One loop of the target holds an arginine that draws in much of the binder's second loop: an acidic side chain pairs with its charge, and two tyrosines lie against it. That target is the anti-sigma F factor antagonist from Clostridia, and the binder is a nanobody. The structures and outcomes below are all a prediction model's reading of the interface, not laboratory measurements.

Target sequence: MAYGEKYLPVNLFGGVFILQVFFSQEGPVLIARIKGEVDLSTAERLRQELEASLDHARAHLLYLDLEGVSFMDSSGLGVILGRYRRLSQKGGKVVICRPQPQVRRLLDLSGLSKIIDIVGEEPEEYLQKGGRG

Starting binder sequence: QVQLQESGGGLVQAGGSLRLSCAASGTLFGVLAMGWYRQAPGKEREFVATIDIDGYLYYADSVKGRFTISRDNAKNTVYLQMNSLKPEDTAVYYCAVWLSGGGFRTYWGQGTQVTVSS

Folding the sequences together gives this model.
């Protein structure tokens, strides 16, 4: 089922887009490609859109492509952790794809890298390269 | 270790039907979803259908109304009934399984060829 791509202009009141998210779905996997900065000004909107998309897709697995994320602080970590906790309740998982070095460092220091897989592949590449029998 | 065995592929004339099966065996944790992808020559592997742990069915738009996915939970087997087949359905069909325990990876079968002649 194709879920389609969506754009999330989270800073509409100022007329400046500082965060965009693109969604697609591959079976039980929701892929979210995030571009911009995830901080106090954008995190709650990102959380709302991730929640809505997970509900709509009935997804059990969330692949977060962070290649386009230039900055992230603790509010962004909270958004990721919340989705991890939600999906883990039904045995699902979050995978983080392609974080930039500064974001990867934050993920490592926070301890999220100990519970969430971080991979270097594009989401679709990772999905298609999964364990072959 | 997980093993996936696809069967049911073959050559069929346009308008015909085929039924694919994929049996999952080995050390299985909880099955989050099972399904089918396909890859035609020169194209990227694409989603066809899945059935998740709650029994919810997902289909690609191109197969809705013609393909039906189902599973036998006792056998950890997923089926794809393919009706009204078209030449554009020609591809290698791959079984896919997602598990809740162990590694967080898609488990793929070896594939079964479906060829639809006009």
């Amino acid at each position: 089922m194709a879920y389609g791509e969506k754009y999330l202009p989270v800073n509409l009141f100022g007329g400046v887009f500082i965060l965009q998210v693109f969604f697609s779905q591959e079976g039980p996997v929701l892929i979210a490609r995030i571009k911009g900065e995830v901080d106090l000004s954008t995190a709650e909107r990102l959380r709302q859109e991730l929640e809505a998309s997970l509900d709509h897709a009935r997804a059990h697995l969330l692949y977060l492509d962070l290649e386009g994320v230039s900055f992230m602080d603790s509010s962004g970590l909270g958004v990721i952790l919340g989705r991890y906790r939600r999906l883990s309740q039904k045995g699902g998982k979050v995978v983080i794809c392609r974080p930039q070095p500064q974001v990867r460092r934050l993920l490592d220091l926070s301890g999220l890298s100990k519970i969430i897989d971080i991979v270097g592949e594009e989401p679709e590449e990772y999905l298609q390269k999964g364990g072959r029998g | 270790q997980v093993q996936l065995q696809e069967s049911g592929g073959g050559l069929v004339q346009a308008g015909g039907s085929l039924r694919l099966s994929c049996a999952a065996s080995g050390t299985l944790f909880g099955v989050l979803a099972m399904g089918w992808y396909r890859q035609a020559p020169g194209k990227e592997r694409e989603f066809v259908a899945t059935i998740d742990i709650d029994g919810y069915l997902y289909y690609a738009d191109s197969v809705k109304g013609r393909f039906t996915i189902s599973r036998d939970n006792a056998k950890n087997t997923v089926y794809l009934q393919m009706n009204s087949l078209k030449p554009e359905d020609t591809a290698v069909y791959y079984c896919a399984v997602w598990l809740s325990g162990g590694g967080f990876r898609t488990y793929w079968g070896q594939g079964t060829q479906v060829t639809v002649s006009s």

Residues are numbered sequentially along each chain shown. The arginine is the target's R58, met in the starting model by the binder's D54, Y56 and Y58, all in CDR2. Beside it, the binder's D52 hydrogen-bonds to the target's H60. CDR3 covers the rest of the site: binder W98 rests on target P28, L61 and L127, while binder F104 lies over target L61, Y63, K93 and V95. Framework residue W108 reaches the target's C-terminal stretch around Q128 and G130. Each variant below is compared with the current lead, which at first is this starting binder.

**Variant A33Y, F104D**

The swaps fall in CDR1 (A33Y) and CDR3 (F104D). Affinity annotation (A33Y, F104D): a predicted decline from the current lead, which stays in place. Before the swaps, binder A33 touches target P28, and F104 covers L61, Y63, K93 and V95 while its backbone hydrogen-bonds to Y126. The variant's modelled pose is too uncertain to assign new contacts. Aspartate plausibly fails to replace the broad nonpolar surface of phenylalanine, but the two swaps come together and the loss cannot be divided between them.

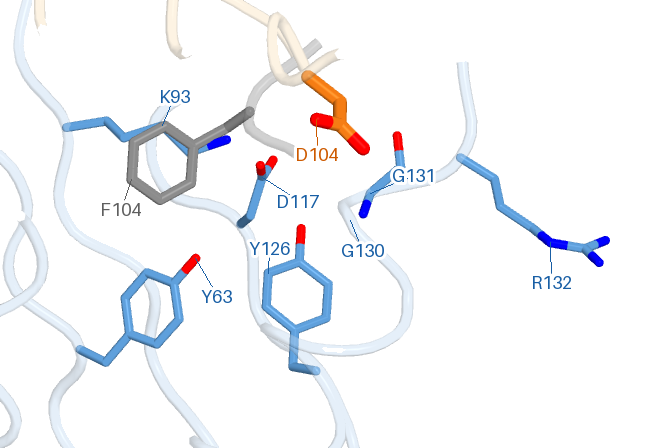
Close-up of F104D in the binder, old side chain gray and new one orange, with target residues Y63, K93, D117, Y126, G130, G131 and R132 in blue. These views use one predicted model apiece and draw its polar contacts as dashes; the text follows the consensus of the predictions, so the two can differ.

**Variant G101E, F104Y**

Both swaps are in CDR3. The G101E, F104Y variant is predicted to engage the target more strongly than the current lead does, and it becomes the new lead. Position 101 has no steady target contact before or after. Y104 leaves the patch that F104 covered and rests on target G130 and G131 instead. Elsewhere in the binder, L32 now packs against target H60, Y107 against G131, and R105 forms a salt bridge with D117. That pairing of opposite charges may help, though the gain belongs to the two swaps jointly.

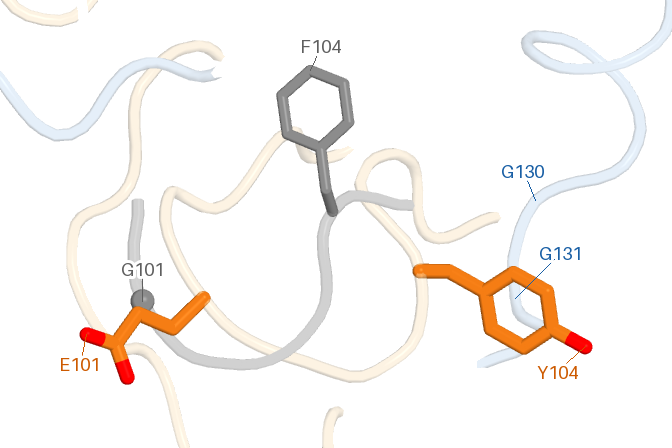
Close-up of F104Y and G101E, with the old binder laid onto the new pose and target residues G130 and G131 shown.

**Variant I53R**

Position 53 is in CDR2, where the current lead's isoleucine only grazes target H60. I53R: a worse binder, by prediction, so the lead is kept. The arginine does find partners: it packs against target H60 and K90, and its side chain hydrogen-bonds to the backbone of K90. Meanwhile, binder Y104 loses its packing on G130 and G131. Placing a positive side chain beside the positive K90 is a likely cost, and the new contacts evidently do not repay it in the model.

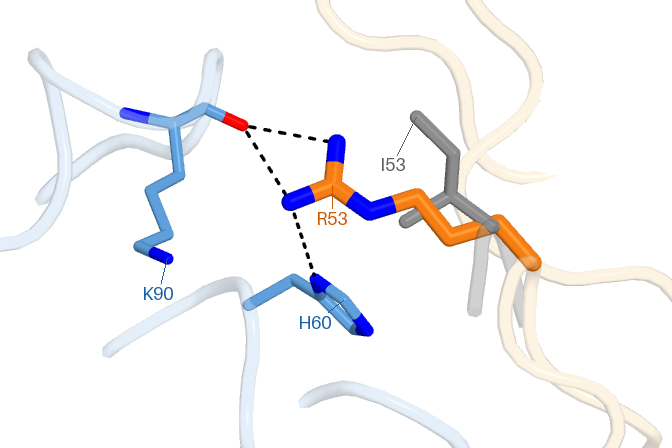
Close-up of I53R in the binder, with target residues H60 and K90.

**Variant S100T, Y104F**

Here two CDR3 residues change. S100T with Y104F in the binder is expected to lower affinity for the target, and the current lead stands. In that lead, S100 sits against target G91, and Y104 against G130 and G131. The variant has no reliably modelled pose, so its contacts cannot explain the result. Both swaps are small in chemical terms, one adding a methyl group and the other removing a hydroxyl, and nothing here shows which of them matters.

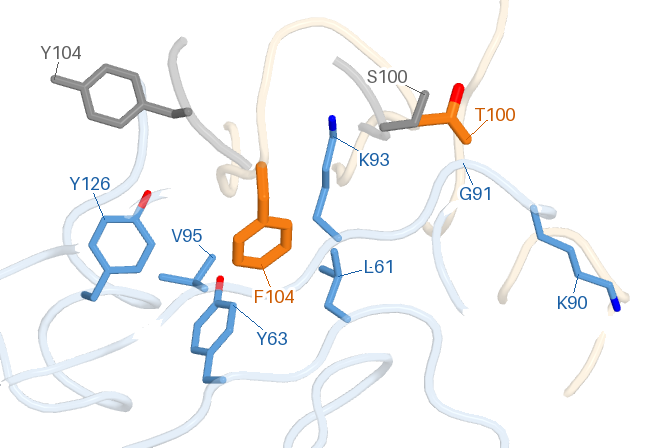
Close-up of Y104F and S100T, with the variant laid onto the earlier design's pose and target residues L61, Y63, K90, G91, K93, V95 and Y126 shown.

**Variant Y104Q**

This swap changes position 104 in CDR3 alone. Following Y104Q, binding to the target is predicted to be reduced, and the lead does not change. The tyrosine packs on target G130 and G131; the glutamine merely brushes G130. Glutamine is polar and has no aromatic ring, so the likely loss is the flat surface that lay against these glycines.

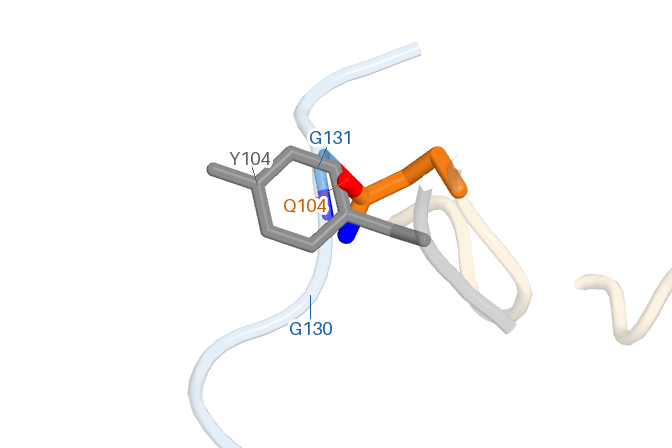
Close-up of Y104Q in the binder, with target residues G130 and G131.

**Variant D54S, Y104F**

One swap is in CDR2 (D54S) and the other in CDR3 (Y104F). Under this pair, the predicted affinity of the binder moves downward by a large margin, and the current lead remains. In that lead, binder D54 forms a salt bridge with target K90, and Y104 packs on G130 and G131. The variant's pose is not modelled with confidence. Serine carries no charge to pair with K90, which may account for part of the loss, but neither swap is isolated here.

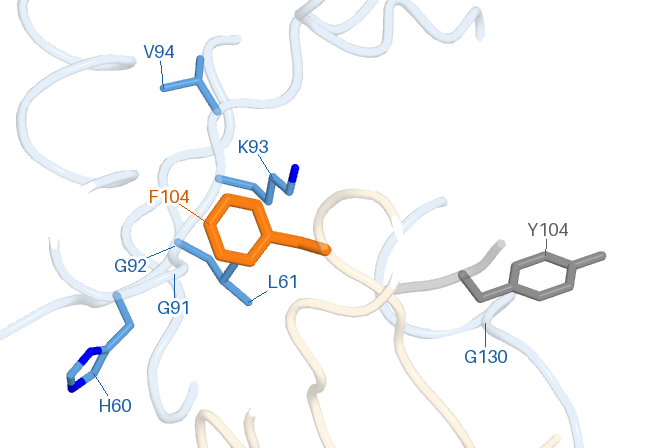
Close-up of Y104F, with the variant laid onto the earlier design's pose and target residues H60, L61, G91, G92, K93, V94 and G130 shown.

**Variant R105Y**

Position 105 is in CDR3, next to Y104. Affinity annotation (R105Y): a predicted improvement over the current lead, so this variant takes its place. The arginine forms a salt bridge with target D117 but also lies close to K93, which carries the same charge. The tyrosine packs on target L61, K93, V95 and D117, and hydrogen-bonds to D117. Binder Y58 loses a hydrogen bond to the backbone of A57. An aromatic ring probably suits this partly nonpolar patch better than a second positive charge beside K93.

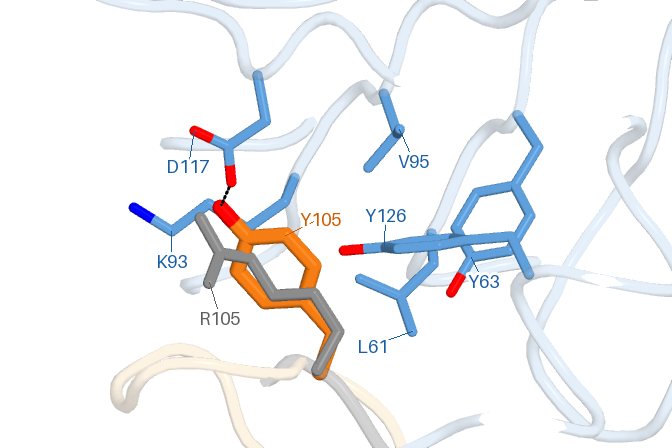
Close-up of R105Y in the binder, with target residues L61, Y63, K93, V95, D117 and Y126.

**Variant G102T**

This swap puts a side chain on a CDR3 glycine. The G102T variant is predicted to engage the target less strongly than the current lead does, and the lead stays. Neither residue makes a steady contact with the target, so the effect appears to be indirect. Binder S100 gains a hydrogen bond to the backbone of target G91, but W108 loses one to the backbone of L127, and the backbone of G109 loses one to R132. The added bulk may disturb how the loop sits.

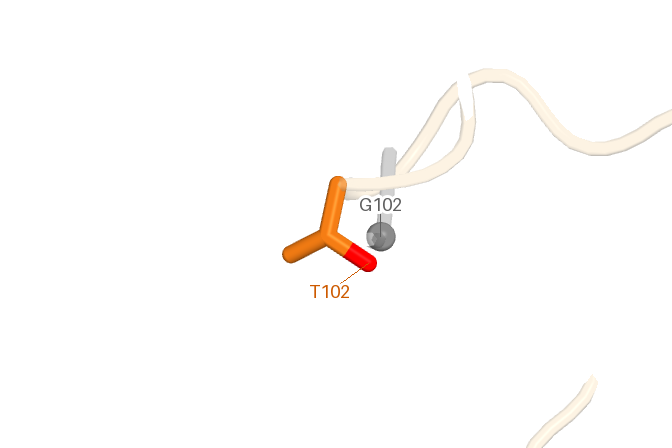
Close-up of G102T in the binder, where no target residue is close enough to be drawn.

**Variant T106I**

Position 106 lies near the end of CDR3. T106I: a worse binder, by prediction, and the current lead is retained. The backbone-to-backbone hydrogen bond with target G131 survives, and the isoleucine adds packing on L127. In CDR2, T50 gains contact with target P28, and Y58 with G27 and the backbone of A57. Against this, binder W108 loses its hydrogen bond to the backbone of L127, and G109 its backbone bond to R132. Those lost polar contacts may matter, but the contacts as a whole do not clearly explain the decline.

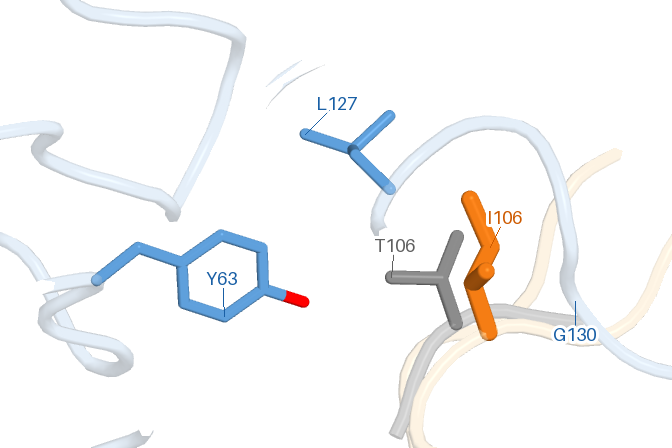
Close-up of T106I in the binder, with target residues Y63, L127 and G130.

**Variant Y104F**

This swap removes only the hydroxyl of the CDR3 tyrosine. Y104F in the binder is expected to leave affinity for the target about the same, and the current lead is kept. Both side chains pack on target G130 and G131, and the one recorded gain is a contact between binder Y58 and target Q25. In this pose the aromatic ring appears to do the work, with little depending on the hydroxyl.

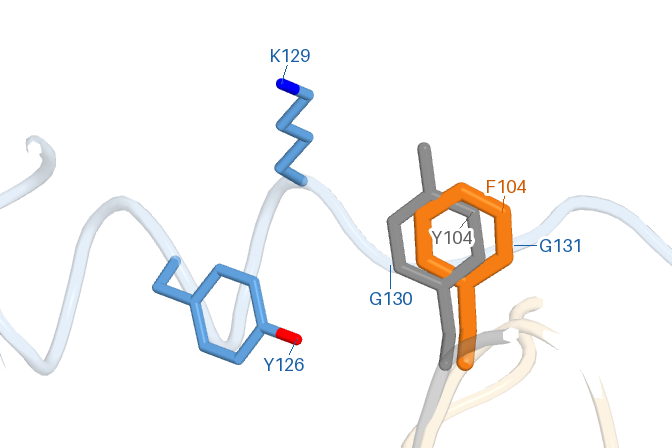
Close-up of Y104F in the binder, with target residues Y126, K129, G130 and G131.

**Variant W98L**

Position 98 opens the part of CDR3 that faces target P28 and L61. Following W98L, binding to the target is predicted to be greatly enhanced, and this variant becomes the new lead. The tryptophan packs on both P28 and L61; the leucine keeps only L61. The whole pose shifts: framework residues Y37 and F47 now pack on target E26, and Y37 also on Q128, while A33 leaves P28 and S100 leaves G91. The smaller nonpolar side chain may let the binder settle closer along its framework side.

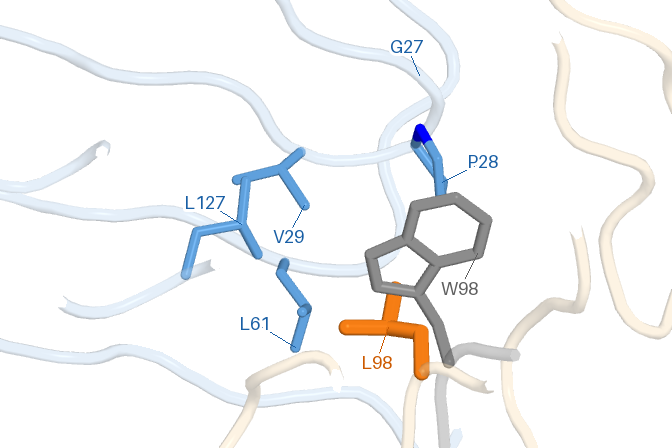
Close-up of W98L in the binder, with target residues G27, P28, V29, L61 and L127.

**Variant G102I**

The CDR3 glycine at 102 changes again, this time to a branched nonpolar residue. Under G102I, the predicted affinity of this binder moves downward, and the current lead holds. In that lead, the backbone of G102 hydrogen-bonds to target Y126. The isoleucine loses that bond and only skims K93, D117 and Y126, although binder A33 and L98 both gain contact with P28. As with threonine, a side chain at this position seems to take up room that the loop needs.

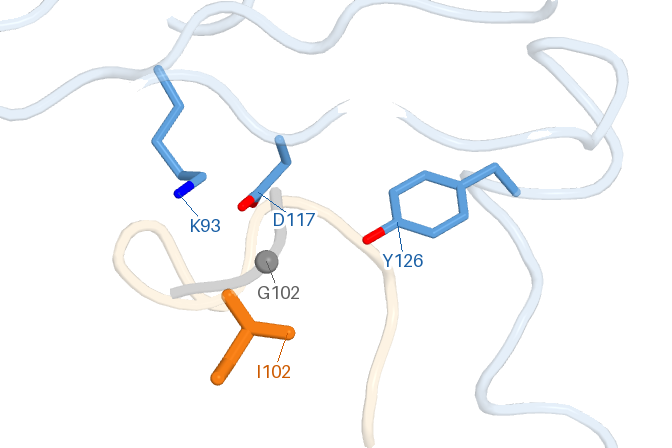
Close-up of G102I in the binder, with target residues K93, D117 and Y126.

**Variant Y58Q, L98F**

The swaps are in CDR2 (Y58Q) and CDR3 (L98F). Affinity annotation (Y58Q, L98F): a large predicted decline from the current lead, which remains. Binder Y58 packs on target G27 and P28, and its side chain hydrogen-bonds to the backbone of the target's R58; Q58 has only a hydrogen bond to Q25. F98 reaches P28 and V29 as well as L61, so it gains packing. The pose shifts, however, and G102 loses its backbone bond to Y126. Losing the aromatic ring at 58 may be costly, but the pair leaves each swap's share unknown.

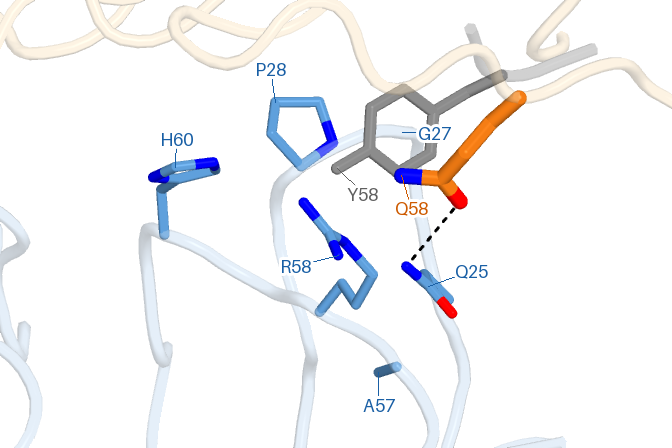
Close-up of Y58Q in the binder, with target residues Q25, G27, P28, A57, R58 and H60.

**Variant Y104F, in the newer lead**

The same swap is now made with leucine at 98, where Y104 packs on different target residues: Y126, L127 and K129. The Y104F variant is predicted to engage the target far less strongly than the current lead does, and the lead stays. The phenylalanine keeps all of that packing and adds G130. What disappears is a backbone-to-backbone hydrogen bond between the neighboring binder Y105 and target G130. The hydroxyl seems to matter in this pose, though the contacts do not show how.

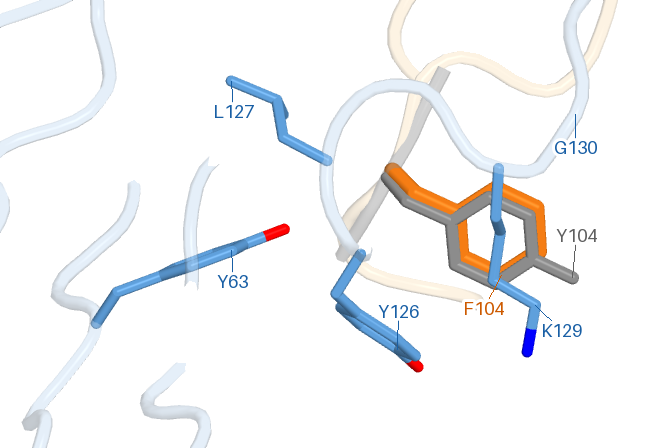
Close-up of Y104F in the binder, with target residues Y63, Y126, L127, K129 and G130.

**Variant T50W**

Position 50 is in CDR2, where threonine just grazes target P28. T50W: a much worse binder, by prediction, so the current lead is unchanged. The tryptophan packs on target G27 and P28, and binder L32 and S100 both gain contact with G91. Yet the pose shifts: L32 leaves L61, Y37 leaves Q128, and G102 loses its backbone bond to Y126. So large a side chain probably pushes the binder out of its favored position.

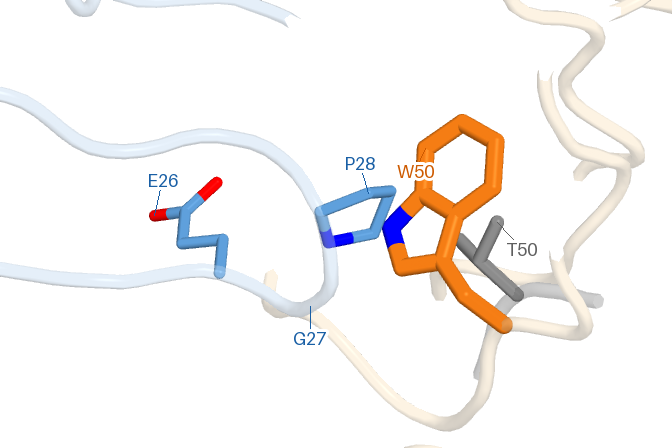
Close-up of T50W in the binder, with target residues E26, G27 and P28.

**The overall best**

The best design is the lead carrying G101E, F104Y, R105Y and W98L. It is predicted to bind far better than the starting binder, and its interface is modelled with confidence.

Final binder sequence: QVQLQESGGGLVQAGGSLRLSCAASGTLFGVLAMGWYRQAPGKEREFVATIDIDGYLYYADSVKGRFTISRDNAKNTVYLQMNSLKPEDTAVYYCAVLLSEGGYYTYWGQGTQVTVSS

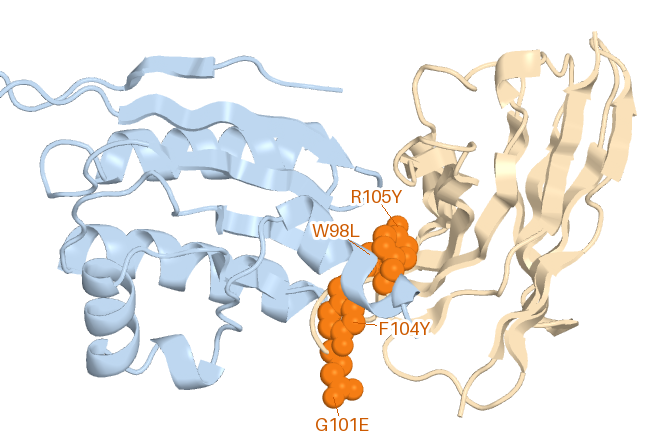
The whole final complex, with the target in pale blue, the binder in pale orange, and the side chains that differ from the start as orange spheres.

**What this target wants from a binder**

The predictions favor a compact nonpolar residue at binder position 98, against target L61. Leucine there is strongly preferred to tryptophan; phenylalanine was tried only alongside Y58Q, so its own effect is open.

Position 104 favors an aromatic residue, and tyrosine is the safest choice. Glutamine weakens the prediction, and phenylalanine matches tyrosine in one pose but falls far behind in the final one. At 105, tyrosine is favored over arginine, near the positive K93 when first introduced and against L127 in the final model.

Position 102 favors glycine, since both threonine and isoleucine lower the prediction. Threonine is favored over isoleucine at 106, and over the much bulkier tryptophan at 50. In CDR2, the predictions disfavor a positive charge at 53, close to target K90. An acidic residue at 54 and a tyrosine at 58 look worth keeping, but each was changed only together with another residue. G101E also arrived in a pair and touches nothing steadily, so its value is unsettled.

Several contacts in the final model were never tested by a swap: binder D52 with target H60, Y37 and F47 with E26, and W108 with Q128, G130 and G131. Keeping them is the cautious choice. The broader lesson is that added contact does not guarantee a better prediction here: large side chains at 50 and 102 touch more of the target, yet cost the backbone bond between binder G102 and target Y126.